The target is the ribosomal processing cysteine protease Prp from Pectinatus.

Target sequence: MIKITVIRNSAEKVMGLLIKGHSGTGAYGSDIVCAAVSALAQSVILSLTEHVKSKTDFDIRPGYLYLTLQDQPTEITEAVFSVALLGFREIKRNNPKNVTISNSRG

Starting nanobody, numbered sequentially rather than by an antibody scheme: EVKLVESGGGLVQPGGSLRLSCAASGSILRILLMGWYRQTPGKQRDLVADISIKGKTNYGDSVKGRFTISRDNTKNTVYLQMNSLKPEDTAVYYCYGFFFGNLHYWGQGTQVTVSS

Predicted structure:
């Protein structure tokens, strides 16, 4: 089970991601689903840190990914996140028992 | 192929120090996190310490304050400085690498023995 939490501010703009339960050991039969979610989330981090050069706080470990913006969201950061969010929704649609997506106020 | 090569293990007296190093080679992918696990016979590998690409560290409770993990990104190398060693620290220490694309690699392990 992969739990994706989208962290939003009061204006509903994306402030970050929290992803738990993707196993680096491949402990369950949805190894390809874990890889897809991980690649999308990790690409957001690389884009924000290396291309956009946003101030971020993040931590990536097996089964855990945390990312937050340290400044206000922009049109550019929203576009970067939208790639991953749309991808997460497609993965969930095809794997509804393996993926949950929720929102939280951060 | 990705290879993780440990060095620095050995025999040391209680209260002594050792410095482990682990070099990653053969990787064309971004290293997201590297670290150290340890294992005693018949038990699971336990986290000792890890360090992320942004420099965030995480330590097992039993080693906090005694062990320090650091990295040299220019050489894809991580170090574990182990101070105030205790007999309970005796184990095989495995280098661990977590790479872009959810790839996981382990070193061969290096023995650390703490005894008088």
């Amino acid at each position: 089970m992969i739990k994706i939490t989208v962290i939003r501010n009061s204006a509903e703009k994306v402030m970050g991601l929290l992803i738990k339960g993707h196993s680096g050991t491949g402990a369950y039969g949805s190894d390809i689903v874990c890889a897809a979610v991980s690649a999308l989330a990790q690409s957001v981090i690389l884009s924000l840190t290396e291309h956009v050069k946003s101030k971020t706080d993040f931590d990536i470990r097996p089964g855990y990914l945390y990312l937050t913006l340290q400044d206000q969201p922009t049109e550019i950061t929203e576009a970067v996140f939208s790639v991953a969010l749309l991808g997460f929704r497609e993965i969930k649609r095809n794997n509804p028992k393996n993926v949950t997506i929720s929102n939280s106020r951060g | 192929e990705v290879k993780l090569v440990e060095s620095g293990g050995g025999l040391v007296q209680p209260g002594g120090s050792l410095r482990l190093s682990c070099a990653a080679s053969g990787s064309i992918l971004r290293i997201l996190l590297m670290g150290w696990y340890r294992q005693t016979p018949g038990k699971q590998r336990d986290l000792v310490a890890d360090i992320s690409i942004k420099g965030k560290t995480n330590y097992g409770d039993s080693v906090k304050g005694r062990f320090t993990i650091s990295r040299d990104n220019t050489k894809n190398t991580v170090y574990l400085q182990m101070n105030s060693l205790k007999p309970e620290d005796t184990a095989v220490y495995y280098c661990y690498g977590f790479f872009f694309g959810n790839l996981h690699y382990w070193g061969q392990g290096t023995q650390v023995t703490v005894s008088s």

All structures and binding outcomes here are computed predictions, with no experiments behind them.

## Step 1: Y96F

The Y96F change is predicted to be neutral for binding. In the starting design, which is the first running best, Tyr96 of the binder's CDR3 loop rests against the target's Pro62. Phenylalanine keeps the ring but makes no steady contact, and the binder's His104 also loses touch with Pro62. Neither contact seems to count for much.

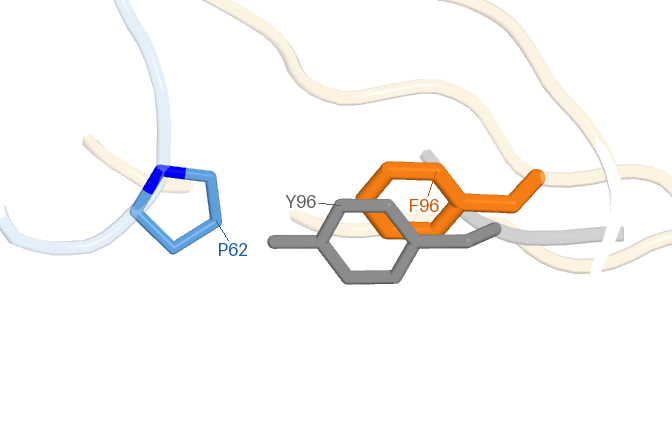
Y96F beside the target's Pro62, with the old side chain in gray, the new one in orange and the target in blue. In every panel, a dashed line is a polar contact in that particular model; the text goes by what most predictions agree on, which may be fewer bonds.

## Step 2: Y96P

Under Y96P, the predicted affinity moves downward. Where tyrosine met the target's Pro62, proline leaves no reliable bound structure to inspect. Proline restricts the backbone and removes its amide hydrogen, so the likely trouble is a distorted base for CDR3. Tyr96 stays.

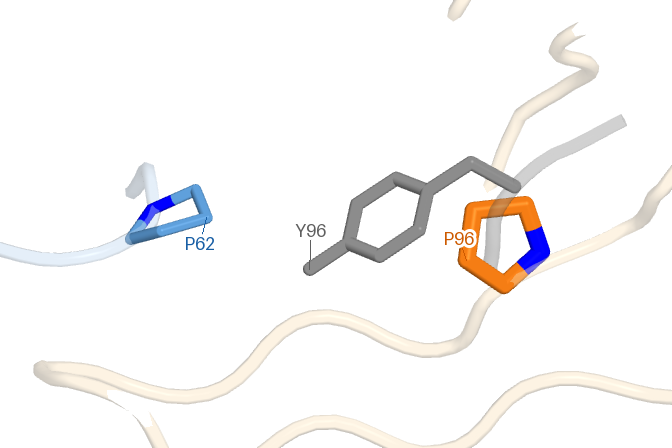
Y96P, shown with the target's Pro62.

## Step 3: K54I

When K54I is applied, modelled binding stays about the same. Lys54, in the binder's CDR2, hydrogen bonds to the backbone and side chain of the target's Thr56 and lies against its Phe58. Isoleucine keeps only the Phe58 contact, which suggests the hydrogen bonds bring little net benefit. The substitution is not kept.

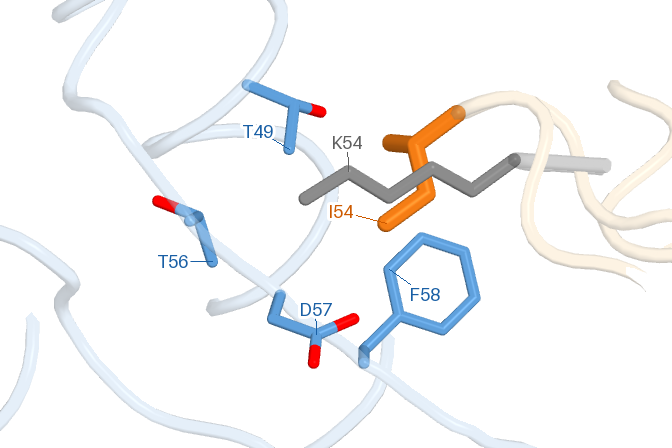
K54I among the target's Thr49, Thr56, Asp57 and Phe58.

## Step 4: K54F

In this binder, K54F is not expected to alter binding. Phenylalanine also gives up the bonds to the target's Thr56, while touching its Phe58 and Thr49. Elsewhere, binder Phe100 reaches target Ala39, and binder Ile53 loses target Phe58. The larger hydrophobic group appears only to trade contacts, and the running best is unchanged.

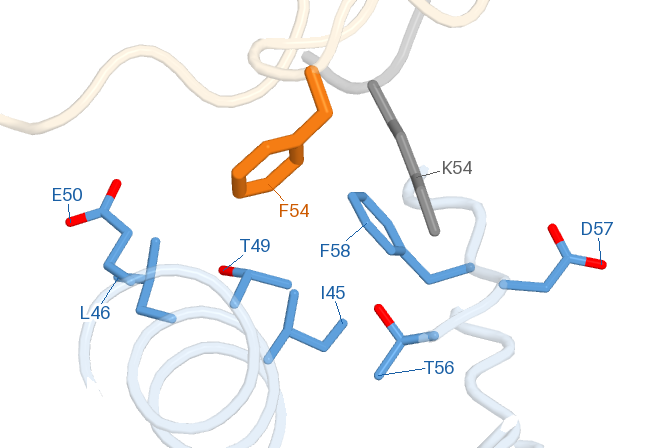
K54F with nearby target residues, including Thr49, Thr56 and Phe58.

## Step 5: Y96Q

The predicted effect of Y96Q on binding, judged against the running best, is neutral. Glutamine replaces the ring with a flexible polar chain, losing the target's Pro62 and finding no stable partner. An aromatic residue seems optional here, but with nothing gained, the binder keeps Tyr96.

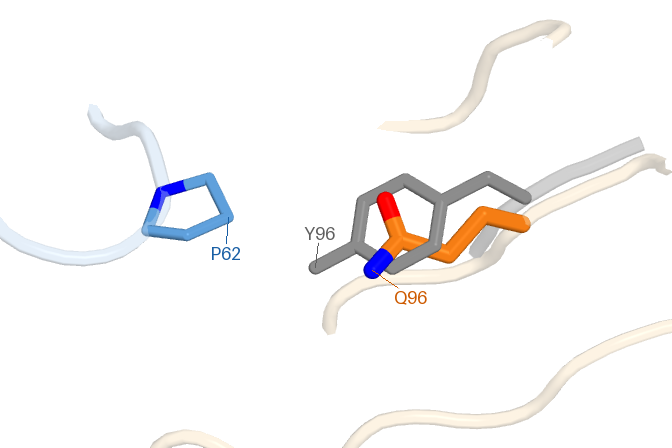
Y96Q next to the target's Pro62.

## Step 6: K56W

The expectation is that K56W leaves binding unchanged. Lys56, in the binder's CDR2, forms a salt bridge with the target's Asp57 and runs along its Phe58 and Asp59. Tryptophan instead hydrogen bonds to Asp57, touches the target's Asp57, Asp59 and Tyr66, and makes a backbone hydrogen bond to its Arg61. These contacts may simply offset the lost charge pair. Lys56 remains.

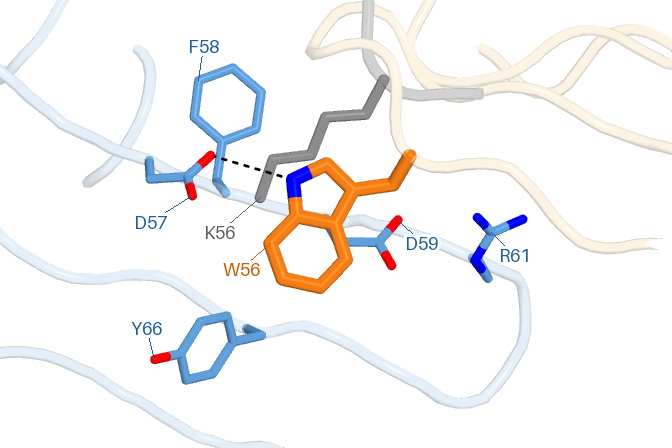
K56W with the target's Asp57, Phe58, Asp59, Arg61 and Tyr66.

## Step 7: F100H

The F100H change is predicted to hurt binding. Phe100, in the binder's CDR3, lies against Gln42 and Leu46 on a target helix. The histidine variant cannot be placed with confidence and is dropped. Its smaller, more polar ring is plausibly a poorer partner for the greasy leucine side chain.

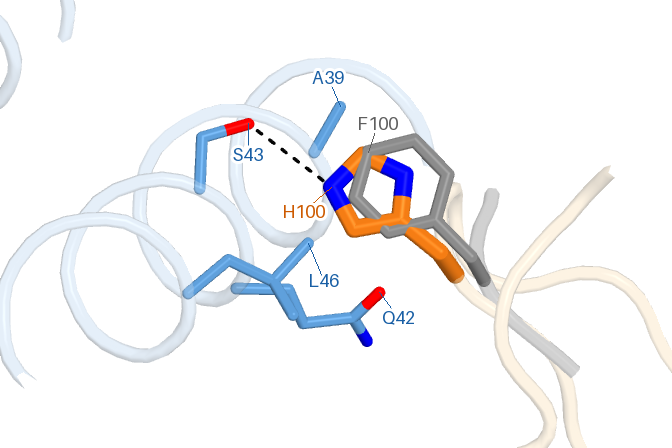
F100H beside the target's Ala39, Gln42, Ser43 and Leu46.

## Step 8: S52Y

Under S52Y, the computed affinity falls. Ser52, in the binder's CDR2, only grazes the target's Asp59, and with tyrosine the bound arrangement becomes uncertain. A light contact need not mean there is spare room: the big ring may crowd the target strand or its own loop. Serine stays.

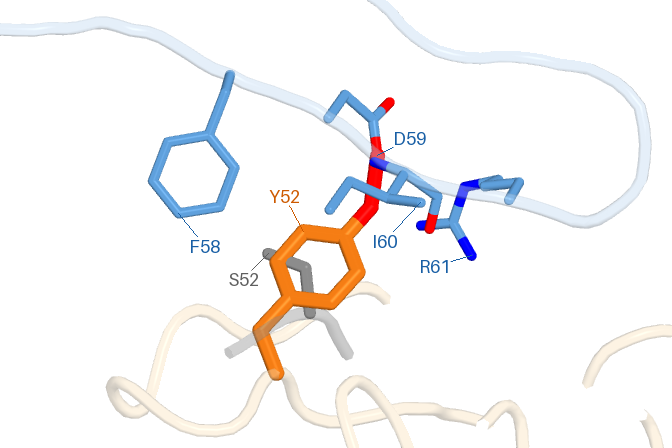
S52Y alongside the target's Phe58, Asp59, Ile60 and Arg61.

## Step 9: Y96N

When Y96N is applied, binding is expected to persist unchanged. Asparagine loses the contact with the target's Pro62. In CDR1, binder Arg30 also slips off target Leu46, and binder Leu32 off target Gln42, at no evident cost. The substitution is not adopted, but it supports the idea that proline's problem at this position lies in the backbone.

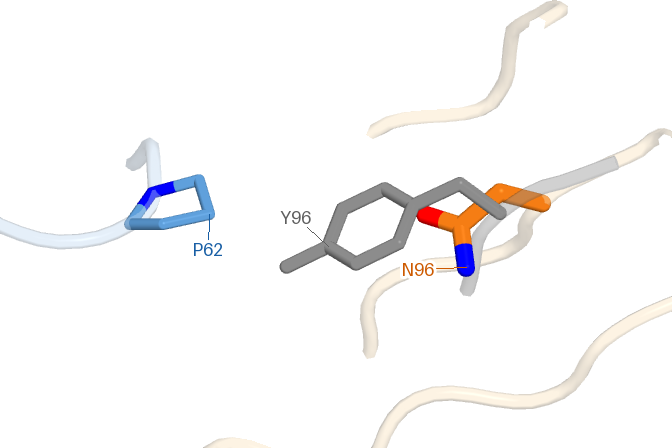
Y96N near the target's Pro62.

## Step 10: F100N

In this binder, F100N reduces predicted binding. The ring that covered the target's Gln42 and Leu46 gives way to a short amide, and no dependable complex emerges. As with histidine, the likely cost is lost hydrophobic surface against the helix. The starting design is still the running best.

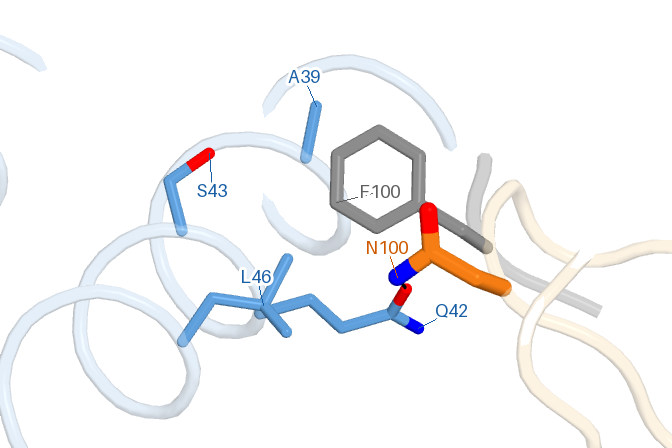
F100N with the target's Ala39, Gln42, Ser43 and Leu46.

## Step 11: F100Y

The computed effect of F100Y on binding, judged against the running best, is an improvement. Tyrosine keeps the ring against the target's Gln42 and Leu46 and adds a hydrogen bond to its Ser43, although binder Phe98 loses contact with target Ile60. Polarity seems welcome on this helix when it comes with the full six-membered ring. F100Y is carried forward.

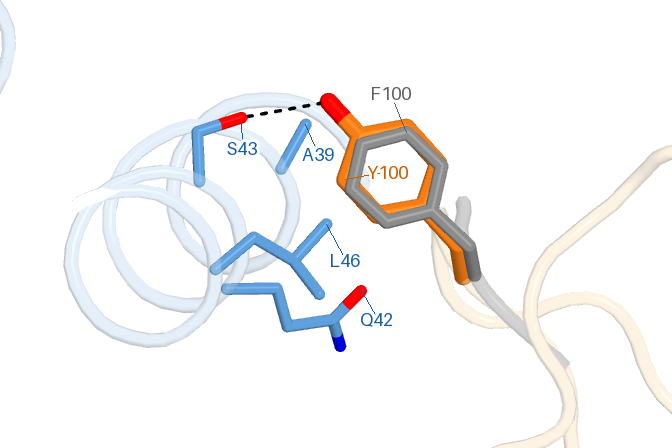
F100Y against the target's Ala39, Gln42, Ser43 and Leu46.

## Step 12: N102G

The prediction is that N102G weakens binding sharply. In the new running best, Asn102 of CDR3 hydrogen bonds to the target's Ser38 and Gln42. Glycine has no side chain to offer this polar surface and may also loosen the loop. The variant has no trustworthy bound structure and is discarded.

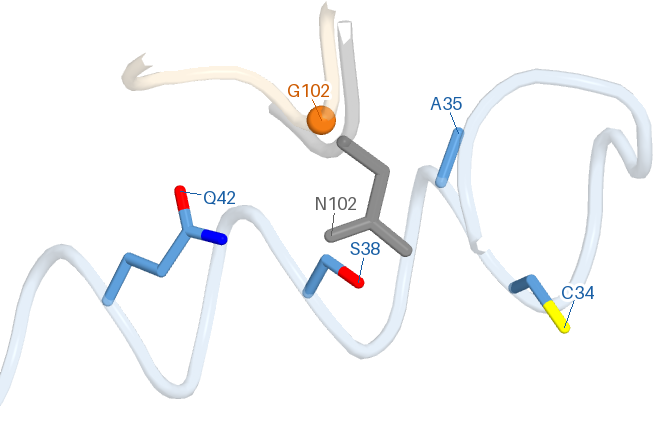
N102G near the target's Cys34, Ala35, Ser38 and Gln42.

## Step 13: N102L

The N102L change is predicted to hurt binding badly. Leucine is close to asparagine in size, but its side chain cannot hydrogen bond to the target's Ser38 or Gln42. The complex is again too uncertain to read, though the result suggests that filling the space is not enough and polarity matters. Asn102 stays in the binder.

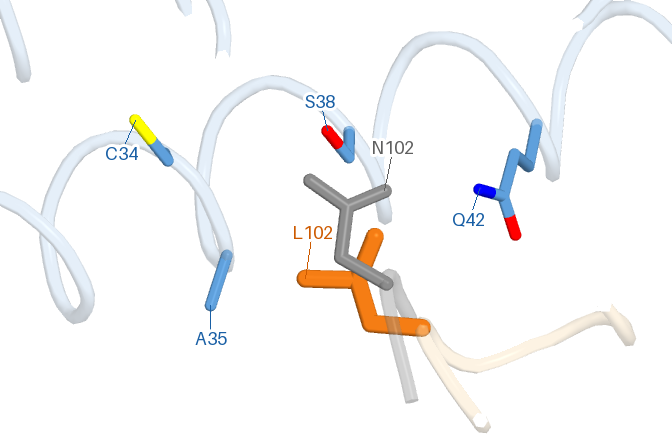
N102L with the target's Cys34, Ala35, Ser38 and Gln42.

## Step 14: R30F

Under R30F, the modelled affinity hardly moves. Arg30, in the binder's CDR1, leans on the target's Leu46 and forms a salt bridge with its Glu50. Phenylalanine keeps only the leucine contact, and binder Tyr96 parts from target Pro62. The salt bridge looks replaceable, perhaps because a ring suits the leucine well enough to compensate. The substitution is not kept.

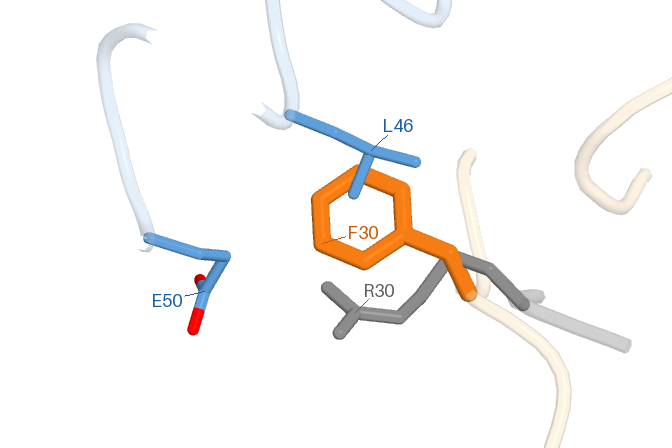
R30F beside the target's Leu46 and Glu50.

## Step 15: F98Y

When F98Y is applied, binding is expected to strengthen. Phe98, in the binder's CDR3, sits against the target's Arg61 and Pro62. Tyrosine preserves both contacts and adds a hydrogen bond to the target's Gln42, so once again a hydroxyl on an existing ring finds a partner on the helix.

The surroundings shift too. Binder Tyr100 gains a hydrogen bond to the backbone of target Ala39, and binder Asn102 exchanges its bonds to target Ser38 and Gln42 for simple contact with Ser38. In CDR2, Lys54 gains a salt bridge to target Asp57, while Ile53 leaves target Phe58. The benefit may therefore extend beyond the one new bond at position 98. F98Y joins F100Y in the running best.

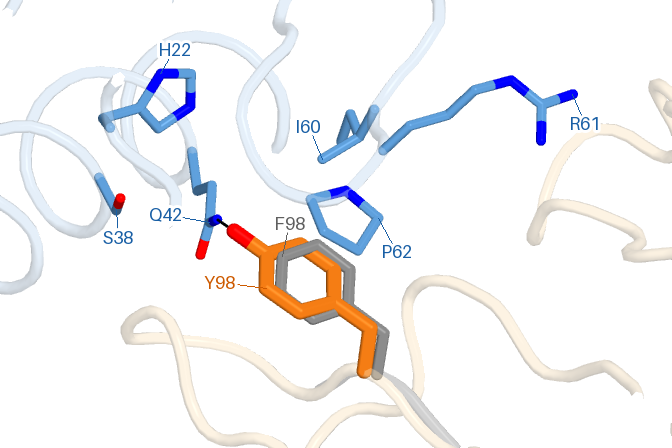
F98Y among target residues including Gln42, Ile60, Arg61 and Pro62.

## Step 16: Y98E

In this binder, Y98E greatly reduces predicted binding. Glutamate could in principle pair with the target's Arg61, but no convincing complex forms in the prediction. It removes the ring that spans from the target's Arg61 and Pro62 to its Gln42, and may put a charge where water cannot easily reach. Tyr98 is retained.

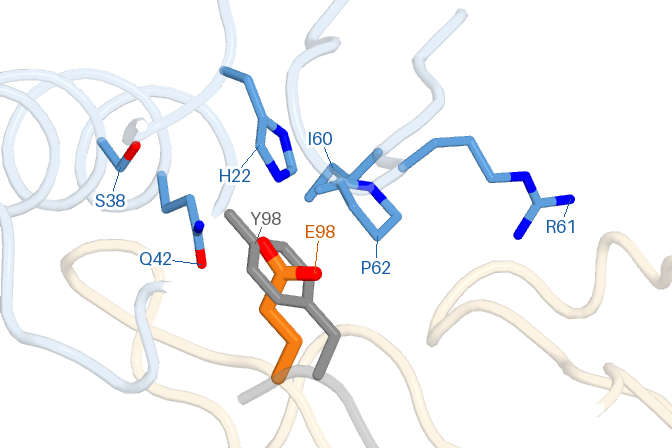
Y98E with target residues including Gln42, Arg61 and Pro62.

## Step 17: N102D

Against the running best, the predicted effect of N102D is neutral. By now, binder Asn102 hydrogen bonds to the backbone of the target's His22 and touches its Ser38. Aspartate instead contacts the target's Ser23 and Ala35, and binder Lys54 loses its salt bridge to target Asp57. Compared with glycine and leucine, tried before F98Y, this suggests that a short polar side chain matters more than any particular bond. Asparagine stays.

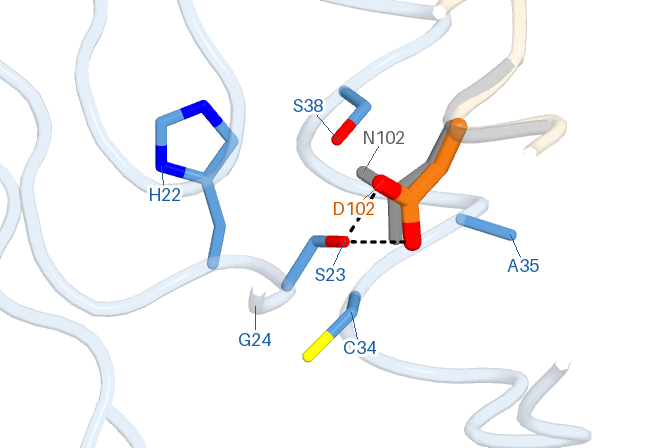
N102D among target residues including His22, Ser23, Ala35 and Ser38.

## Step 18: K54A

The prediction is that K54A strengthens binding by a large margin. Alanine gives up lysine's bond to the backbone of the target's Thr56 and its salt bridge to target Asp57, keeping only the contact with target Phe58. The gains appear elsewhere: binder Ser52 hydrogen bonds to target Asp59, binder Lys56 hydrogen bonds to target Tyr66, and binder Asn102 touches target Ser23.

Isoleucine and phenylalanine also removed the charge, without benefit, so small size is the likelier explanation, perhaps letting CDR2 settle against the target strand. Those two were tried on the starting design, however, so the comparison is imperfect. K54A is kept.

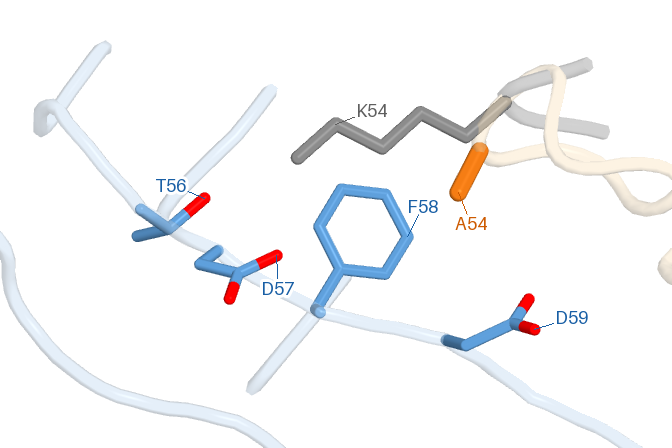
K54A beside the target's Thr56, Asp57, Phe58 and Asp59.

## The final design

The best design overall combines K54A, F98Y and F100Y. It is predicted to bind far better than the starting nanobody, and its interface is modelled with confidence.

Final sequence: EVKLVESGGGLVQPGGSLRLSCAASGSILRILLMGWYRQTPGKQRDLVADISIAGKTNYGDSVKGRFTISRDNTKNTVYLQMNSLKPEDTAVYYCYGYFYGNLHYWGQGTQVTVSS

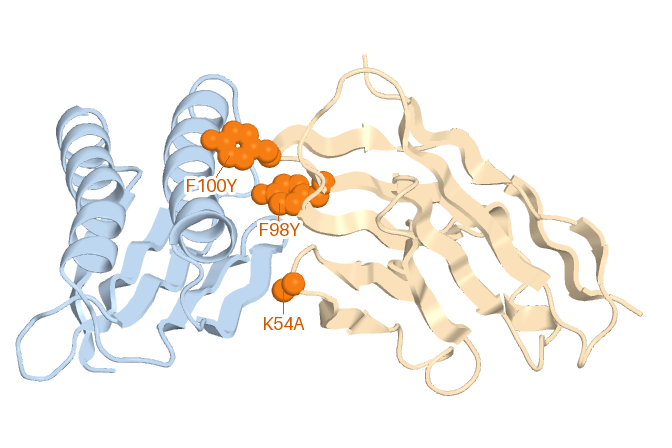
The whole final complex, with the target in pale blue, the binder in pale orange and the side chains changed by K54A, F98Y and F100Y as orange spheres.

## What Prp wants from a binder

The predictions favor a CDR3 with two tyrosines, each pairing ring contact with a hydrogen bond. Tyr98 lies against the target's Arg61 and Pro62 and bonds to its Gln42, while Tyr100 covers the target's Ala39, Gln42 and Leu46 and bonds to its Ser43. The backbone of binder Gly101 also holds target Gln42. At binder position 102, a short polar residue, asparagine or aspartate, fares best.

In CDR2, the predictions favor small side chains facing the target strand: alanine at 54 against target Phe58, and serine at 52 bonded to target Asp59. Binder Lys56 and Arg30 supply salt bridges, though tryptophan and phenylalanine, respectively, do about as well. Binder position 96 accepts both aromatic and polar residues.

The choices to avoid in the binder, on these predictions, are glutamate at 98 and glycine or leucine at 102 above all, followed by smaller polar residues at 100, a bulky ring at 52 and proline at 96.